# Refining an antibody against a BsuPI-related protein

The target is a BsuPI-related putative proteinase inhibitor from Petroclostridium: MHVPKKYIKMTDLGAKPQYDAAMMEEGLYESLILNNYQFRRNSLLKILLVKVNLGCKEAELHYNTGQRYEFVIKDRMNTEKWKWSVGKEFVPIDESLALEVGKSKVYSALWRIPKDSEPGIYMLEGWNTAEQLKDKKLKVRFNVIP

The starting antibody Fv, with VH and VL each numbered sequentially: VH: EVQLVESGGGLIQPGGSLRLSCAASGFTFSYFLMSWVRQAPGKGLEWVSVILLDGRAYYADSVKGRFTISRDNSKNTLYLQMNSLRAEDTAVYYCARMRILPGLDVWGQGTTVTVSS VL: DIQLTQSPSFLSASVGDRVTITCRASQGVSYFLAWYQQKPGKAPKLLIYAVDFLQSGVPSRFSGSGSGTEFTLTISSLQPEDFATYYCLHNYLESTFGLGTKVEIK

Structure prediction before any mutation:
């Protein structure tokens, strides 16, 4: 069985606006998805991070804490406007989790865009916190309008 | 513009074979899963097959062993080889672009296959 | 194998009505549930994916909801162009369509 080994950024994929990014490495498919590409201030932004084992063997993912995923939103000046984990606590326990062939994990979060947000382009970054994946961040741009 | 254009449909006798093609444009074909979906006259949609990025494929039970999905990424083309055709294979066959989410987001116009004596 | 049961199979409604269509899965489908609209002679059109995510270009009168095994497509105020057949889809590695719900003019 052949499994693609290349990292693929789905945001490069065509003429239509893309509300998501995806990558696949060693049979693990990950996708970061927003519910829109344009939002008014004070509206609700919904995020999904999807991980699917499309490979030929079980994936073992090692975590140093109870945290499984992270989301960060930055403005066009690269200033962090939101980080999902802020104000949350995670057990400090190492754990390895198996993701069997054909199985998935889906993580979600909501962010209410602040009423005083500057209009313009923002970047959502999302990633799985497993040691194998923490440096493989997905990025999706979106626009905030008044 | 993202487009999918099916071709290769026609009239064929039971037991015959037919090969459908789907030409893709406006996106990086090799980054997407691809599916075939069919619709018999007056009936609902029926998923037929999907091909993964690594070439593995899944099939509906109604077509296993008779149909083969394949792709040629250098030509941006998806194929469906249909063998041992039966009357119940009569349908419009749609090509669709796929990711696990959002699913089947872009569809072709369909090509008609009629299996009749 | 996952089976999807749509209800009703047929619905008669007037312009301006709130319309609700239900899809029940034989087992949990997580976020892998989508809704499609199809008009005669045309390819299906994606409306809603991931249960409640609105596809680009789809009017905001369409919405999705549900979790686990029960899912709903809602049209808040039916328009003349919304008379069509609607399908739910469980879309994963293998996929399954519901049998469809035809929405007609009362």
């Amino acid at each position: 069985m052949h499994v693609p080994k290349k990292y693929i950024k789905m945001t490069d994929l065509g003429a239509k606006p893309q509300y998501d990014a995806a990558m696949m490495e060693e049979g693990l498919y990950e996708s970061l998805i927003l519910n829109n590409y344009q939002f008014r201030r004070n509206s609700l932004l919904k995020i999904l991070l999807v991980k699917v084992n499309l490979g030929c063997k079980e994936a073992e993912l090692h975590y140093n804490t109870g945290q499984r995923y992270e989301f960060v939103i930055k403005d066009r000046m690269n200033t962090e406007k939101w980080k999902w984990s802020v104000g949350k606590e995670f057990v400090p326990i190492d754990e390895s989790l198996a993701l069997e062939v054909g199985k998935s994990k889906v993580y979600s979060a909501l962010w209410r865009i602040p009423k005083d947000s500057e209009p313009g382009i923002y970047m959502l970054e999302g990633w799985n916190t497993a040691e194998q994946l923490k440096d493989k961040k997905l990025k999706v741009r979106f626009n905030v309008i008044p | 513009e993202v487009q999918l254009v099916e071709s290769g449909g026609g009239l064929i006798q039971p037991g015959g074979s037919l090969r459908l093609s789907c030409a893709a444009s406006g996106f990086t074909f090799s980054y997407f899963l691809m599916s075939w979906v069919r619709q018999a006259p007056g009936k609902g949609l029926e998923w037929v097959s999907v091909i993964l990025l690594d070439g593995r494929a899944y099939y509906a039970d109604s077509v296993k062993g008779r149909f083969t999905i394949s792709r040629d990424n250098s030509k941006n083309t998806l194929y469906l080889q249909m063998n041992s055709l039966r009357a119940e294979d009569t349908a419009v066959y749609y090509c669709a672009r796929m990711r696990i989410l959002p699913g089947l987001d872009v569809w072709g116009q369909g090509t008609t296959v009629t299996v009749s004596s | 194998d996952i089976q999807l049961t749509q209800s009703p199979s047929f619905l008669s409604a007037s312009v301006g009505d709130r319309v609700t269509i239900t899809c029940r899965a034989s087992q949990g489908v997580s976020y892998f549930l989508a809704w499609y609209q199809q008009k005669p002679g045309k390819a299906p059109k994606l409306l809603i994916y991931a249960v409640d995510f609105l596809q680009s270009g789809v009017p905001s009168r369409f919405s999705g909801s549900g979790s686990g095994t029960e899912f709903t497509l809602t049209i808040s105020s039916l328009q003349p162009e919304d008379f069509a057949t609607y399908y739910c889809l469980h879309n994963y590695l293998e996929s399954t369509f519901g049998l469809g719900t035809k929405v007609e003019i009362k």

All structures and outcomes here come from comparing computed models, and none has been measured.

## VH CDR-H2 and CDR-H1, by the target's N-terminus

The first change is VH D54T, and my guess from the models is that it strengthens binding. The original aspartate in CDR-H2 touches only target P4. Threonine keeps that contact and adds target V3 and M24, while its neighbour VH L53 reaches target Y29. This nonpolar patch probably suits an uncharged side chain better than a carboxylate, which is costly to take out of water. The variant becomes the current lead.

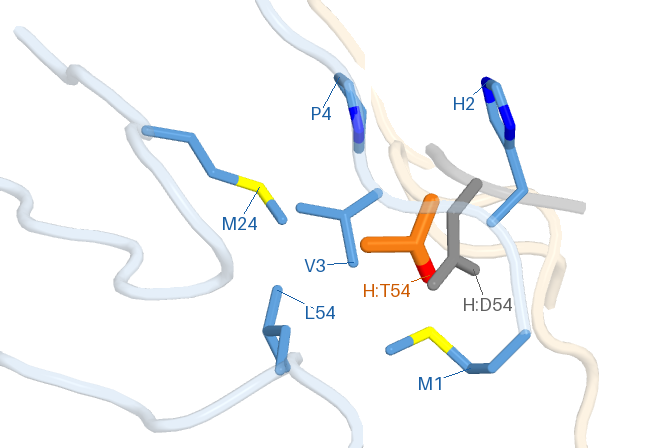
VH D54T, with the old side chain in gray, the new one in orange and target residues, including V3, P4 and M24, in blue. In every panel, a dashed line is a polar contact in that particular model; only those that persist from model to model count as bonds in the text.

For the VH Y31N variant, we'd expect binding on par with the current lead's. The CDR-H1 tyrosine lies against target I8, K9 and D12, whereas asparagine reaches only I8. A new backbone hydrogen bond from VH S30 to target K6 may compensate, or the ring may simply contribute little. The lead keeps its tyrosine.

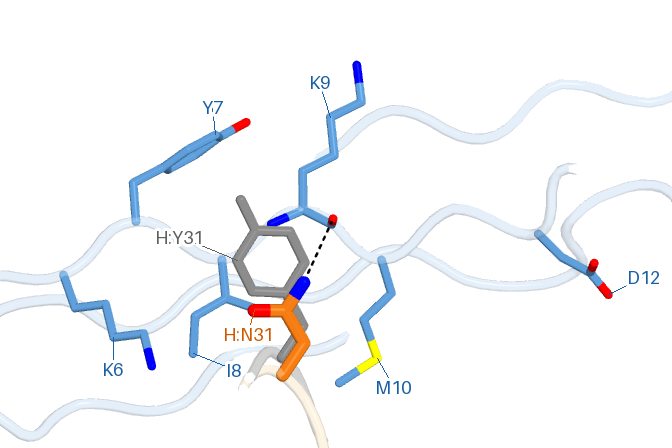
VH Y31N beside target K6, I8, K9 and D12.

Binding after VH T54Y is predicted to be about the same as the current lead's. Tyrosine still meets target P4 and M24 and trades V3 for H2, while VH L53 loses target Y29. The extra bulk appears to fit without adding anything, so threonine stays.

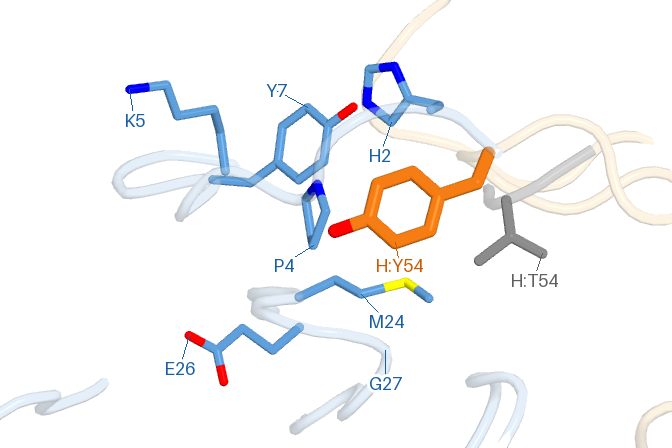
VH T54Y with target H2, P4 and M24.

## CDR-L3, CDR-H3 and CDR-L2, along the target's strands

Against the current lead, the VL L93N variant loses heavily on predicted affinity. The CDR-L3 leucine rests on target loop residues L54 and G102, but asparagine only grazes G102. Farther away, VH L53 and T54 lose target Y29 and M24 respectively, although VH L101 gains target V50. A polar amide is likely a poor partner for the target's leucine, and the change is dropped.

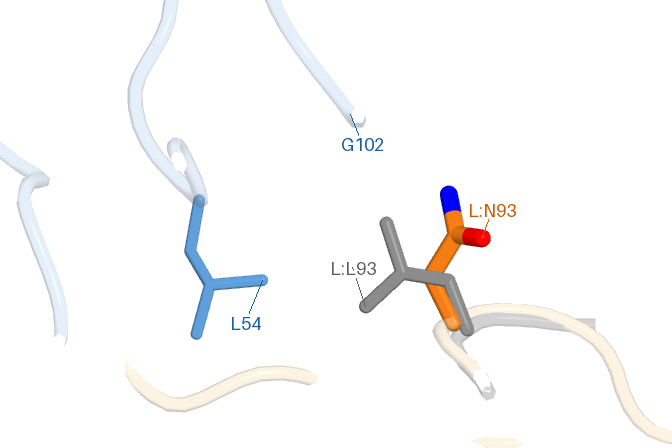
VL L93N next to target L54 and G102.

If VH L101N is applied, binding is expected to go down. Both side chains touch target I33 from CDR-H3, so that contact alone doesn't explain the result. Elsewhere, VL Y49 picks up target Y19 and VH L53 loses target Y29. One plausible reading is that an amide is ill suited to this greasy stretch of the target even when it fits. Leucine is retained.

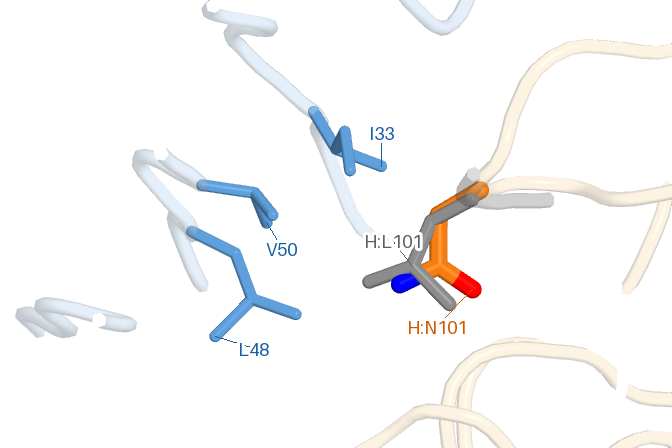
VH L101N facing target I33, L48 and V50.

VL F53Q seems to diminish modelled affinity sharply. The CDR-L2 phenylalanine spreads across target I33, L34, N35, K46 and L48. Glutamine keeps only N35, forming a hydrogen bond to its backbone. VH L101 and VL F32 gain target V50 and S104 respectively, while CDR-H2 loses its contacts with target Y29 and M24. The hydrogen bond apparently cannot replace the ring's broad packing, and phenylalanine stays.

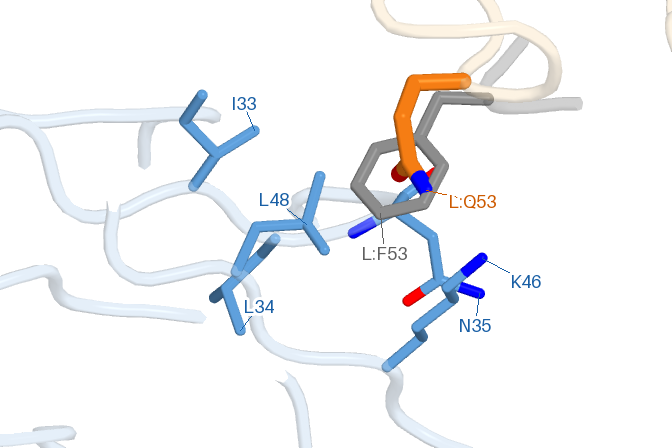
VL F53Q among target I33, L34, N35, K46 and L48.

## CDR-H2 and the aromatics of CDR-H1, CDR-L1 and CDR-L3

My guess is that VH T54L leaves predicted binding essentially unchanged. Leucine holds target P4 and M24 but gives up V3, and VH L53 gains target M10. Threonine, tyrosine and leucine all perform alike here, suggesting that shedding the aspartate's charge and reaching M24 matter more than exact shape. Threonine remains in the lead.

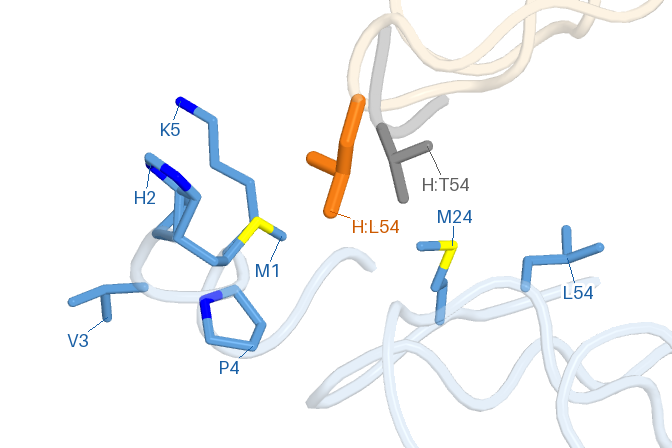
VH T54L near target V3, P4 and M24.

For the VL Y31M variant, we'd expect weaker binding than the current lead's. This CDR-L1 tyrosine covers target L48 and V106 and hydrogen-bonds to target S108. Methionine retains only L48, and VL Y92 also stops packing against target G102. Those losses may account for the decline in this particular lead, which keeps its tyrosine.

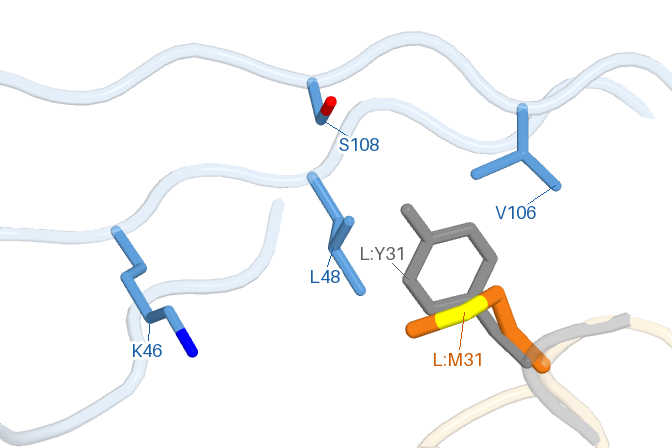
VL Y31M with target K46, L48, V106 and S108.

Binding after the paired changes VH F32Y and VL Y92A is computed to match the current lead's. VH F32 touches target L13, whereas its replacement finds no consistent partner. Alanine gives up VL Y92's packing against target V52, G102 and S104, along with a hydrogen bond to the G102 backbone. VL F32 gains target S104, but the contacts don't really explain why so much can go at no net cost. Neither change is kept.

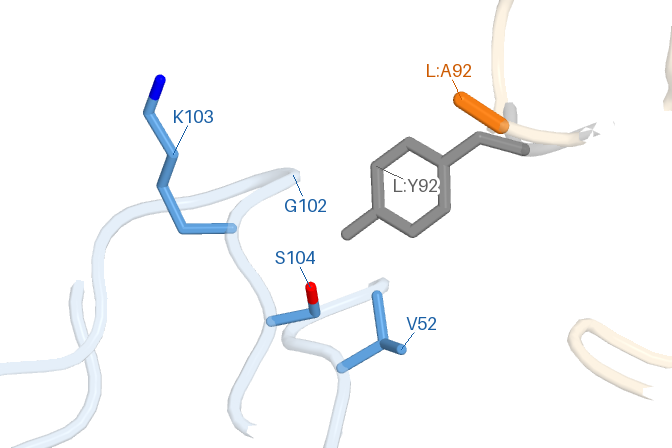
VL Y92A beside target V52, G102, K103 and S104.

Against the current lead, the variant combining VH L53F and VL S30D wins on predicted affinity. In CDR-H2, leucine's contacts with target M24 and Y29 give way to phenylalanine's with target M23, Y29 and L54. VL position 30 only brushes target V106, before and after. Meanwhile, VH T54 loses target M24 and VL S56 loses target Y19. The larger ring may fill its hydrophobic site better, but neither change is tested alone, so the credit belongs to the pair. Both enter the current lead.

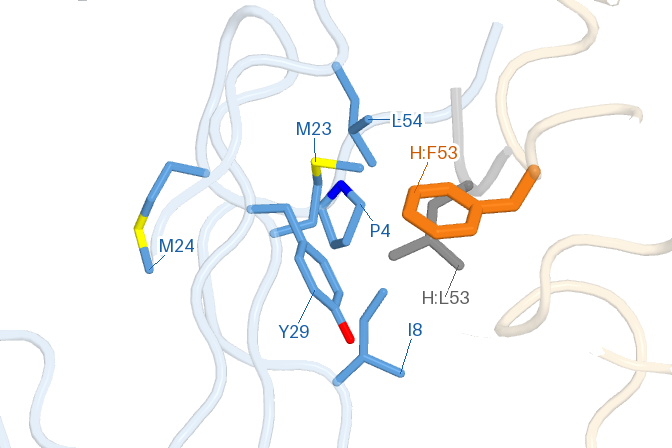
VH L53F among target M23, M24, Y29 and L54.

## CDR-L1, CDR-L2 and CDR-H3

If VL F32V and VL S56I are applied together, binding is predicted to fall steeply. Phenylalanine lies against target S104 and V106, while the shorter valine makes no lasting contact. Serine only skims target A15 and Q18, whereas isoleucine settles against target Y19 and Y37.

The whole antibody also shifts on the target. VH F53 trades target L54 for I8, VH L101 gains target V50, and VL Y92 hydrogen-bonds to the backbone of target K103. Losing the ring, adding bulk at VL position 56, or both could be responsible. The pair is discarded.

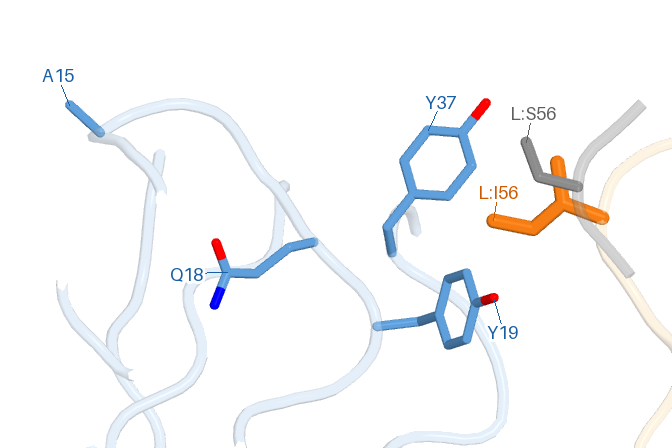
VL S56I with target A15, Q18, Y19 and Y37.

VH P102M seems to enhance affinity in the models. The CDR-H3 proline has no stable contact with the target, but methionine reaches target D20 and I33. Other residues gain too: VH I100 meets target L54, VH L101 meets target L48, and VH T54 recovers target M24. A long, flexible side chain probably fills unused space, and removing proline's backbone constraint may help the loop settle. This variant becomes the current lead.

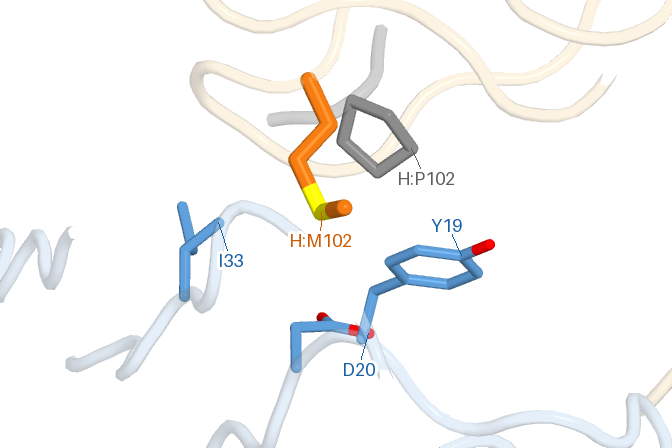
VH P102M near target Y19, D20 and I33.

## The VL tyrosines

Applied to this lead, VL Y31M is expected to leave binding about unchanged. As before, methionine keeps target L48 and loses both V106 and the hydrogen bond to S108. This time, however, VL Y92 keeps its packing against target G102. That difference, or support from the intervening changes, may explain why the same substitution is now tolerated. It is not carried forward.

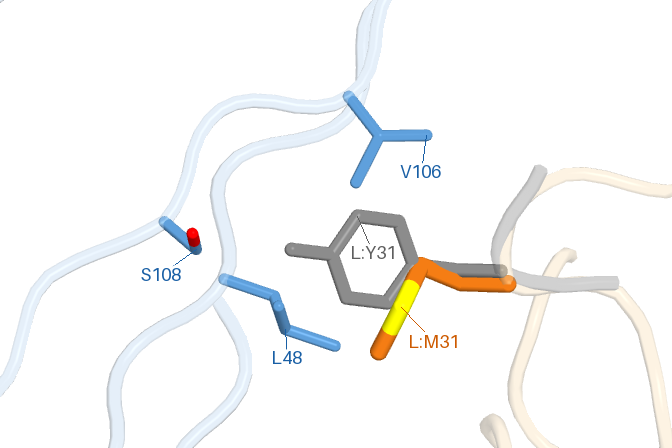
VL Y31M beside target L48, V106 and S108.

For the VL Y92D variant, we'd expect binding level with the current lead's. Aspartate makes no persistent contact, giving up target V52, G102 and S104 and the backbone hydrogen bond. The lost contacts don't account for a tie, but the result echoes the variant containing VL Y92A and suggests that this tyrosine contributes less than it appears to. The lead stays as it is.

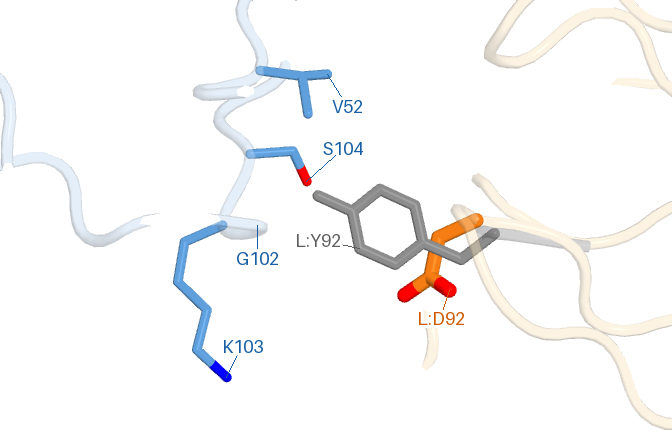
VL Y92D with target V52, G102, K103 and S104.

## The whole interface

The best design overall carries VH L53F, D54T and P102M together with VL S30D. It is predicted to bind far better than the starting antibody, and its interface is modelled with confidence.

Its sequence is: VH: EVQLVESGGGLIQPGGSLRLSCAASGFTFSYFLMSWVRQAPGKGLEWVSVILFTGRAYYADSVKGRFTISRDNSKNTLYLQMNSLRAEDTAVYYCARMRILMGLDVWGQGTTVTVSS VL: DIQLTQSPSFLSASVGDRVTITCRASQGVDYFLAWYQQKPGKAPKLLIYAVDFLQSGVPSRFSGSGSGTEFTLTISSLQPEDFATYYCLHNYLESTFGLGTKVEIK

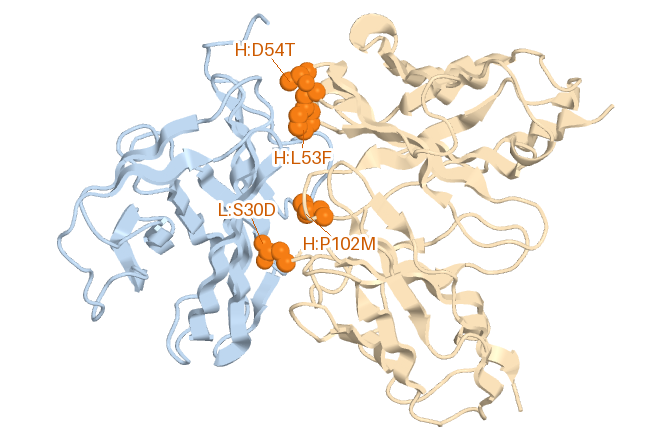
The final complex, with the target in pale blue, the antibody in pale orange and the side chains that differ from the start as orange spheres.

The predictions favor broad hydrophobic coverage of this target. The clearest cases are an aromatic ring at VL 53 over target I33 and L48, leucine at VL 93 against target L54, and leucine at VH 101 on target I33. Methionine at VH 102 extends that coverage, and VH 54 does best with an uncharged residue, with considerable freedom in size. Phenylalanine at VH 53 and aspartate at VL 30 are favored as a pair. The models also retain salt bridges from VH R99 to target D20 and from VL D52 to target K46, though no variant tests them.

The predictions argue against polar amides at VL 53, VL 93 and VH 101, and against combining valine at VL 32 with isoleucine at VL 56. They are more forgiving at VH 31 and VL 92, while the value of tyrosine at VL 31 depends on the rest of the design.